Student: The target is a DUF559 domain-containing protein from Chloroflexota: MVREKRHEPTEAENMLWQRLRRHQLRGLSFRRQHSIGQFIVDFYCKKAKLVIEVDGLIHQYQEEEDSIRQQYLESLELKVLRFSNDTVLNNVDEAIKQIESCLHRTI

The starting binder is a nanobody, numbered sequentially along its chain: QVQLVESGGGLVQPGGSLRLSCAASRSSSYFFYMGWYRQAPGKERESVASHFSDLGPTYADSVKGRFTISRDNAKNTVYLQMNSLKPEDTAVYYCTTGENVSTGLSWGQGTQVTVSS

Structure prediction before any mutation:
Amino acid sequence: MVREKRHEPTEAENMLWQRLRRHQLRGLSFRRQHSIGQFIVDFYCKKAKLVIEVDGLIHQYQEEEDSIRQQYLESLELKVLRFSNDTVLNNVDEAIKQIESCLHRTI
Amino acid sequence: QVQLVESGGGLVQPGGSLRLSCAASRSSSYFFYMGWYRQAPGKERESVASHFSDLGPTYADSVKGRFTISRDNAKNTVYLQMNSLKPEDTAVYYCTTGENVSTGLSWGQGTQVTVSS
């Protein structure tokens, strides 16, 4: 998801946030709807250089615009982990497991 | 409305070099993104190189070390220096720019690059 403006959190974003907030995942601080350059990302952890995107379709971007967004984030040496709304809504533990796996490879 | 004019394409032998240019019709320092895409026959359009105003260049893996994107802000022009060209680089090359990616991209009409013996 590529966003230039903040939006109301989706149900999936709220559900994942309950697992990330207050340093409860490996003591890391996550930010919601954080600005990076001209983009708003769903979740961001500066210490882990990790961006997490939940595919909540408030906006639709063309494929090339999504590719440019991805290129920008990767140019900052950020890891980008993307989840579908369904994964988060139906199996948030799996999303958390994948995030933790990403953190082990990064930290 | 921004108009983009590409130039510098042509026919070149494998191992050769070309320099593509893309001039923007407006003198604007607002372009967050300027870049190059290419489309070979029967393939989908793909990003080749991108230049972000605050980060500089990034490249597709297939062209790293051979292609260099650069920008001349005084001329509102982006360049693609293509070295060590291979037949698989044959494509129509499109220049693109965005003041803000979420507001859409402007595209040139393309310039043909052909790498053939």

Where does it sit?

Tutor: On a helical face running from target Glu64 to Leu76, and on nearby Gln38, Phe39 and Tyr61. The structures and all effects on binding are computed predictions, not measurements. Each design is compared with the template, the best design so far.

Student: What does Phe32Arg + Leu55Asn + Gly104Ala do to the binder? Phe32 in CDR1 rests against target Gln38, Phe39 and Tyr72, Leu55 in CDR2 meets Tyr72 and Leu76, and Gly104 in CDR3 grazes Glu65.

Tutor: It is far inferior by the score, with no reliable placement on the target. Polar side chains probably suit that hydrophobic patch poorly.

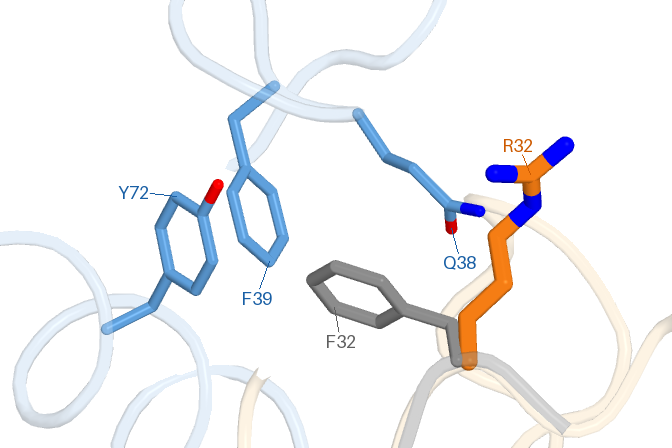
Phe32Arg overlaid near target Gln38, Phe39 and Tyr72, with the old side chain gray, the new orange and the target blue. The close-ups each come from a single predicted structure, whose polar contacts are dashed; a bond that most other predictions lack is treated as absent in the text.

Student: And Phe32Tyr + Tyr33Arg? Tyr33, also in CDR1, lies against target Ile68.

Tutor: Predicted affinity is much lower, and the pose is uncertain. A charge beside Ile68 may be costly, as may the added hydroxyl at 32.

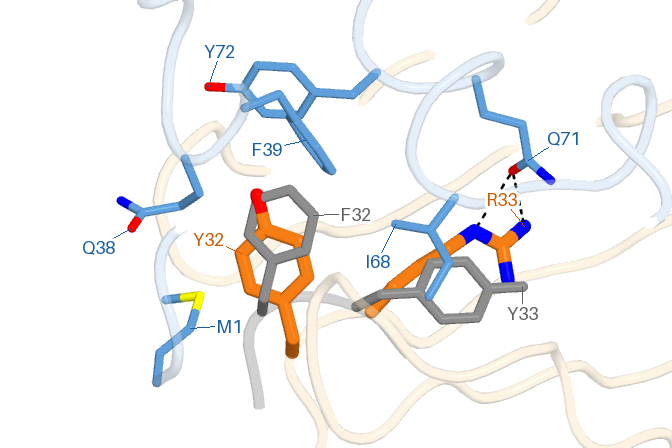
Phe32Tyr + Tyr33Arg with target Phe39, Ile68 and Tyr72.

Student: What about Phe32Trp + Tyr33Trp + Asp54Tyr? Asp54 in CDR2 touches and hydrogen-bonds to target Tyr72.

Tutor: Far inferior by the score, again without a dependable pose. The larger rings might crowd the site.

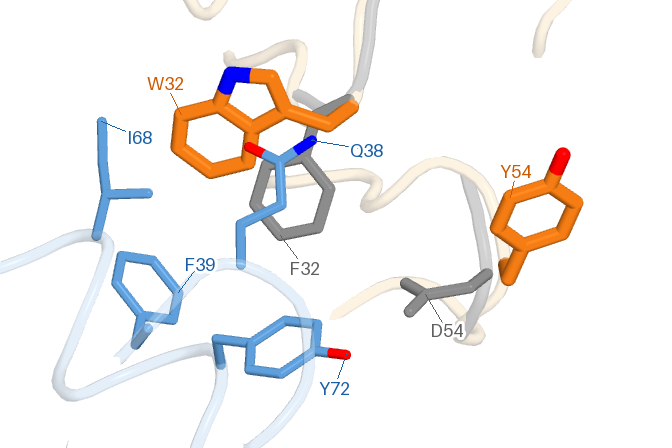
Phe32Trp + Asp54Tyr overlaid near target Phe39 and Tyr72.

Student: Asp54Gly + Thr58Ser + Gly104Glu? Besides the contacts at 54 and 104, Thr58 in CDR2 brushes target Gln71 and Ser75.

Tutor: Predicted affinity falls sharply, and no clear placement emerges. Glycine cannot make the side-chain bond to Tyr72, and Glu104 might repel target Glu65.

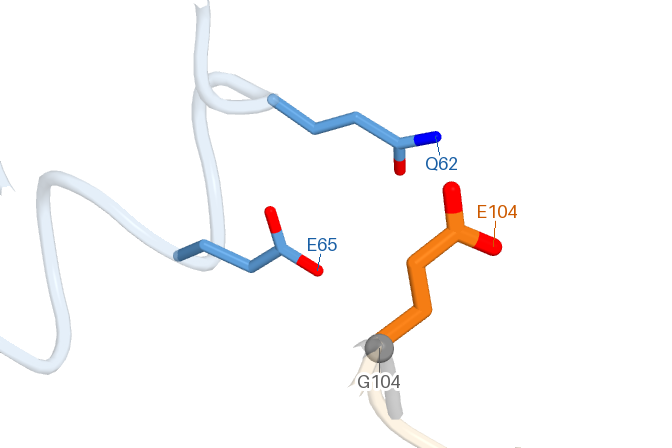
Gly104Glu overlaid near target Gln62 and Glu65.

Student: Leu55Phe + Asn100Gln? Leu55 sits on target Tyr72 and Leu76, while Asn100 in CDR3 hardly reaches Gln38.

Tutor: This is far inferior by the score. The pose is too uncertain to explain why, though a ring could be too bulky at 55.

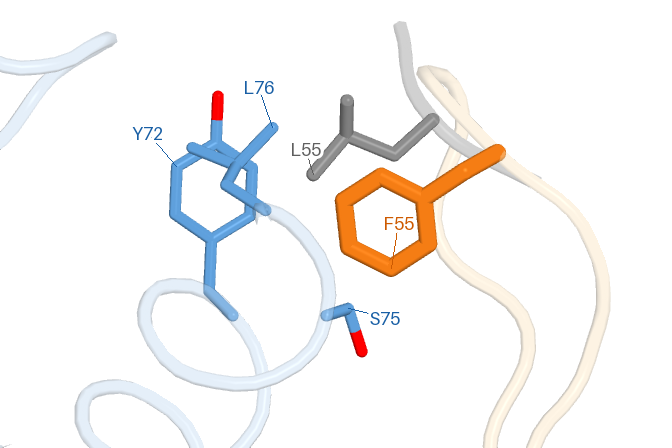
Leu55Phe with target Tyr72, Ser75 and Leu76.

Student: Tyr33Leu + Ser50Thr + Phe52Leu? Tyr33 covers target Ile68. In CDR2, Ser50 hydrogen-bonds to Gln71, and Phe52 spans Ile68, Gln71 and Tyr72.

Tutor: Much lower predicted affinity, with no trustworthy pose. Leucines may cover the helix less well than flat rings.

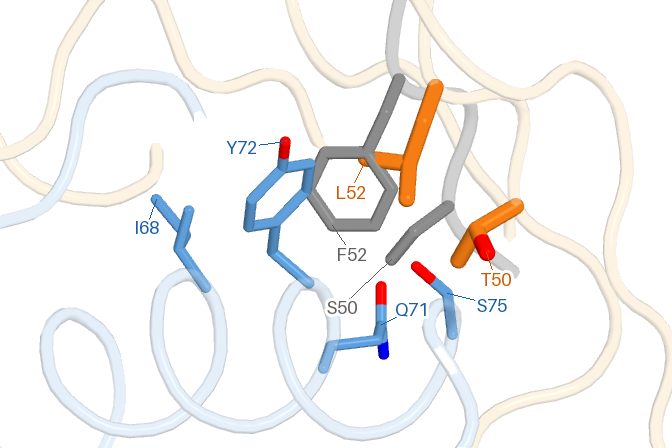
Phe52Leu + Ser50Thr with target Ile68, Gln71 and Tyr72.

Student: Phe52Ile + Ser102Gly + Gly104Met? Phe52 lies on that helix, Ser102 in CDR3 touches target Tyr61, and Gly104 skims Glu65.

Tutor: By the score it is far inferior, and its position is unresolved. Losing the ring at 52 is again a suspect, though not an isolated one.

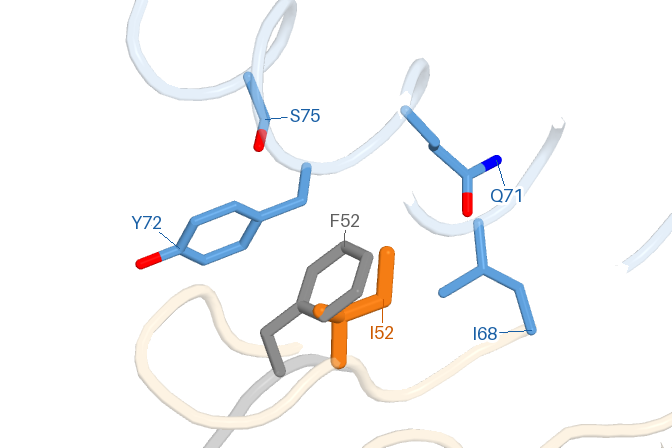
Phe52Ile with target Ile68, Gln71 and Tyr72.

Student: Tyr33Asp + Asn100Phe + Val101Ala? Tyr33 meets target Ile68, Asn100 is just within reach of Gln38, and Val101 in CDR3 leans on Phe39.

Tutor: Predicted affinity is far lower, with no settled pose. Aspartate is plausibly a poor neighbor for hydrophobic Ile68.

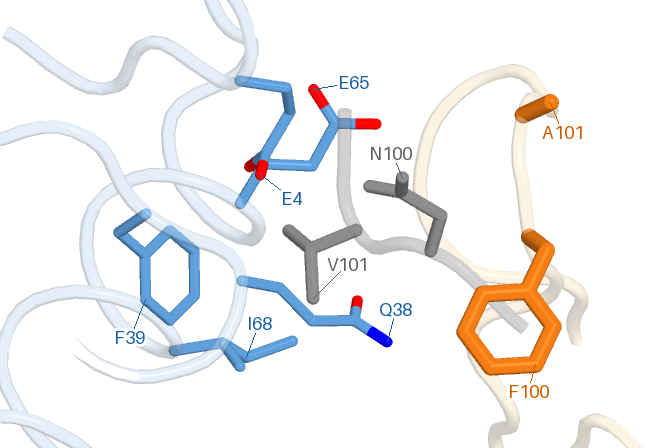
Val101Ala + Asn100Phe overlaid near target Gln38 and Phe39.

Student: Gly98Met + Val101Gly, both in CDR3? Gly98 has no lasting target contact, and Val101 has Phe39.

Tutor: This is superior by the score and becomes the template. Met98 takes over the contact with Phe39, and the backbones of Gly101 and Ser102 hydrogen-bond to Gln38. Binder Thr103 also reaches target Glu4, and Leu55 reaches Ser75. Methionine may supply the hydrophobic contact while glycine lets the loop settle closer, but neither is tested alone.

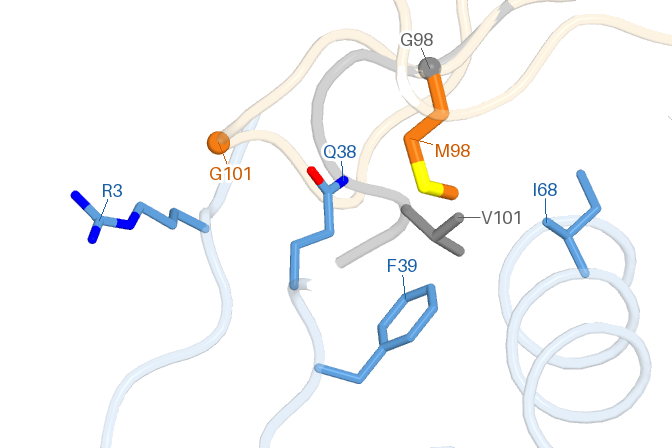
Val101Gly + Gly98Met overlaid near target Arg3, Gln38 and Phe39.

Student: Thr103Leu + Leu105Phe + Ser106Asn, all in CDR3? Thr103 touches target Arg3 and Glu4. Leu105 lies against Glu64, Glu65 and Ile68, with a backbone hydrogen bond to Glu65. Ser106 has no stable contact.

Tutor: Predicted affinity is lower. Leu103 keeps only Arg3, Phe105 loses Glu64 and the hydrogen bond, and Asn106 stays unengaged. Binder Tyr37 gains Ile68, but the bulkier residues seem to unseat the loop.

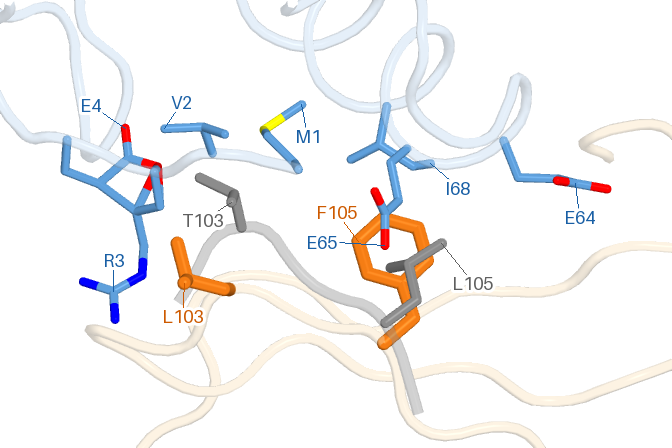
Thr103Leu + Leu105Phe with target Arg3, Glu4, Glu64, Glu65 and Ile68.

Student: Thr58Val + Glu99Arg + Gly104Arg? Thr58 brushes target Gln71 and Ser75, the backbone of Glu99 in CDR3 hydrogen-bonds to Gln38, and Gly104 grazes Glu65.

Tutor: Predicted affinity is higher, so these mutations join the template. Arg104 forms a salt bridge with Glu65 and rests on Val2, while Val58 and Arg99 keep their predecessors' contacts. Binder Ser102 gains Met1, and Leu55 loses Ser75. The salt bridge is a likely contributor, though added positive charge may also suit this glutamate-rich surface generally.

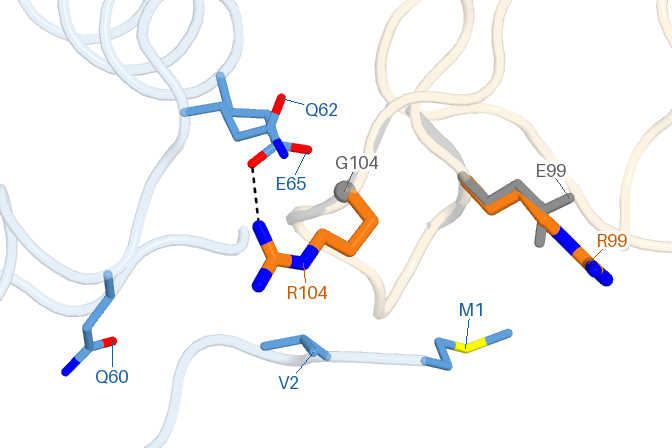
Gly104Arg + Glu99Arg with target Met1, Val2 and Glu65.

Student: Phe32Tyr + Phe52Ile? Phe32 contacts target Gln38, Phe39 and Tyr72, and Phe52 contacts Ile68, Gln71 and Tyr72.

Tutor: The design is far inferior by the score. Tyr32 keeps its partners, but Ile52 loses Ile68. The hydrogen bond from framework Ser47 to Gln71 disappears, as does Asp54's hold on Tyr72. This suggests that the ring at 52 helps seat its neighbors, although Tyr32 could share the blame.

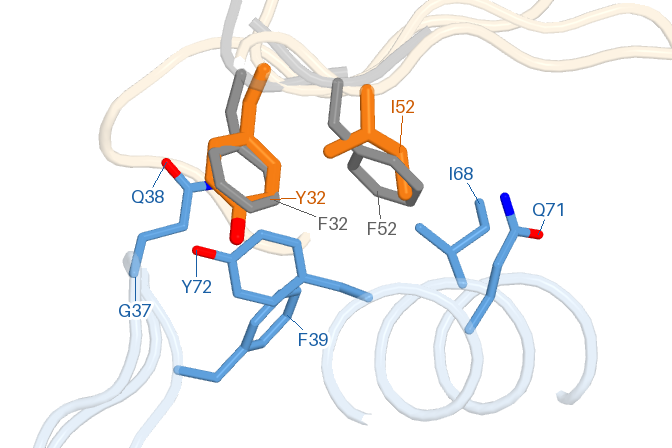
Phe32Tyr + Phe52Ile with target Phe39, Ile68, Gln71 and Tyr72.

Student: Phe32Lys + Gly101Ser? Phe32 fills that same patch, and Gly101's backbone now hydrogen-bonds to target Arg3 and Gln38.

Tutor: Lower predicted affinity. Lys32 only skims Gln38, and Ser101 loses its bonds, merely brushing Met1 and Arg3. Binder Met98 gains Glu65 and Ile68, but Ser102 loses Met1 and Thr103 loses a hydrogen bond to Val2. Both lost aromatic packing and a shifted loop may matter.

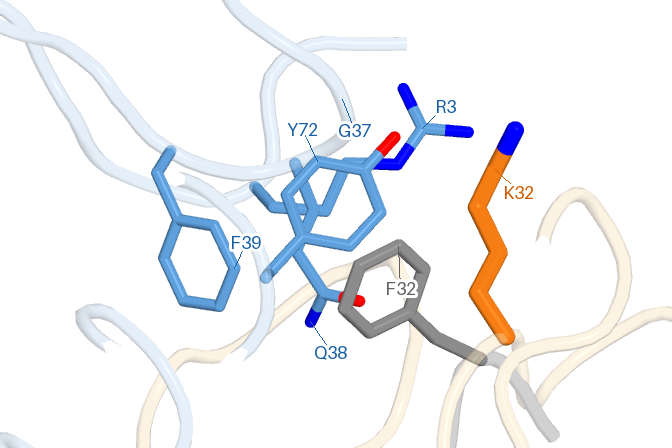
Phe32Lys with target Gln38, Phe39 and Tyr72.

Student: Arg104Tyr + Leu105Ile? Arg104 holds target Val2 and Glu65, and Leu105 meets Glu64, Glu65 and Ile68.

Tutor: It is inferior by the score. Uncharged Tyr104 hardly contacts Glu65, and Ile105 keeps its packing but loses the backbone bond. Binder Met98 gains Ile68, while Thr103's hydrogen bonds to Val2 vanish. Arginine probably helps tie this loop down.

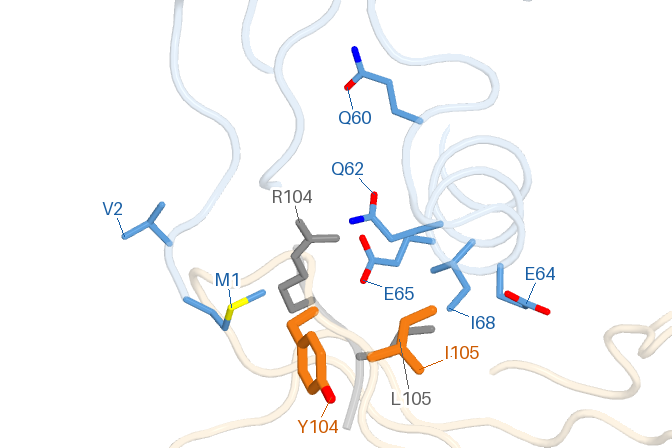
Leu105Ile + Arg104Tyr with target Val2, Glu64, Glu65 and Ile68.

Student: Leu55Val + Ser102Glu? Leu55 rests on target Tyr72 and Leu76. Ser102 touches Met1 and bonds to Gln38 through its backbone.

Tutor: Predicted affinity is about unchanged, and the template stays. Val55 keeps both partners, and Glu102 loses Met1 but keeps the bond. A backbone bond needs no particular side chain, which may explain the tolerance.

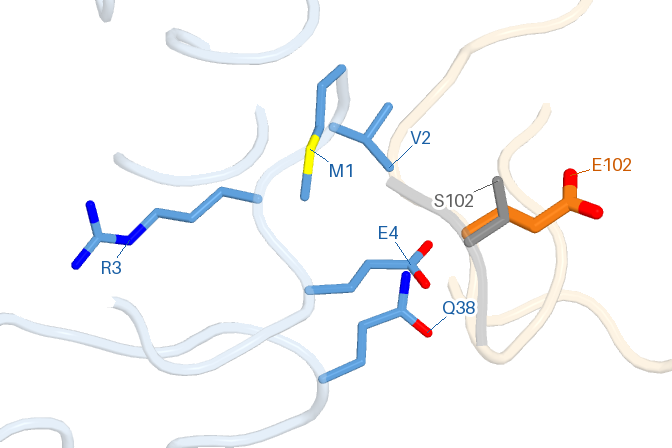
Ser102Glu with target Met1, Arg3 and Gln38.

Student: Leu55Phe + Gly101Leu + Arg104Lys? Leu55 meets target Tyr72 and Leu76, Gly101 bonds to Arg3 and Gln38, and Arg104 pairs with Glu65 beside Val2.

Tutor: Predicted affinity is much lower. Phe55 trades Leu76 for Ser75, Leu101 touches Phe39 without its backbone bonds, and Lys104 touches Glu65 without a salt bridge. Binder Met98 moves from Phe39 to Glu65, Ser47 loses Gln71, and Ser102 loses Met1. Leucine may displace methionine, but the causes cannot be separated.

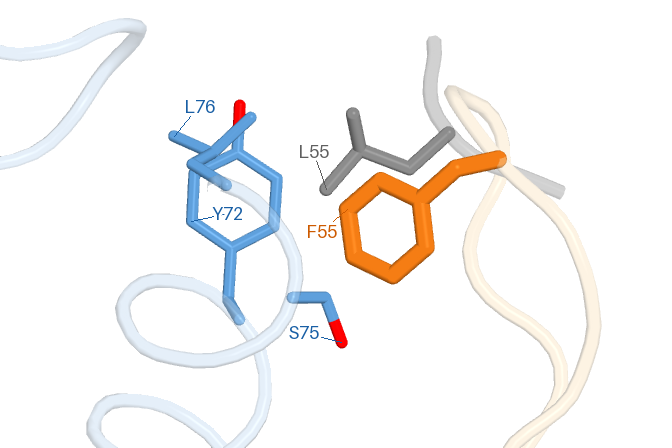
Leu55Phe with target Tyr72, Ser75 and Leu76.

Student: Which design is best overall?

Tutor: The one carrying Thr58Val + Gly98Met + Glu99Arg + Val101Gly + Gly104Arg. It is far superior to the start by the score, with a moderately confident predicted interface: QVQLVESGGGLVQPGGSLRLSCAASRSSSYFFYMGWYRQAPGKERESVASHFSDLGPVYADSVKGRFTISRDNAKNTVYLQMNSLKPEDTAVYYCTTMRNGSTRLSWGQGTQVTVSS

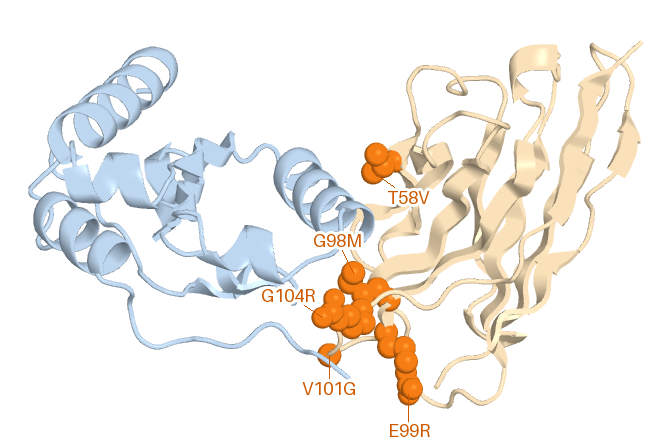
The final complex, with the target pale blue, the binder pale orange and the changed side chains as orange spheres.

Student: What does this target want from a binder?

Tutor: The predictions favor covering target Phe39, Ile68, Tyr72 and Leu76 with binder Phe32, Tyr33, Phe52, Met98 and an aliphatic residue at 55, either leucine or valine. They retain Ser47 and Ser50 bonding to Gln71, and Asp54 to Tyr72. In CDR3 they favor Gly101 for backbone bonds to Arg3 and Gln38, Thr103 against Val2, Arg104 paired with Glu65, and Leu105 on the helix.

They disfavor replacing the rings at 32, 33 and 52, putting a ring at 55, adding a side chain at 101, or giving up arginine at 104. Because the mutations come in groups, each single-position preference remains an inference.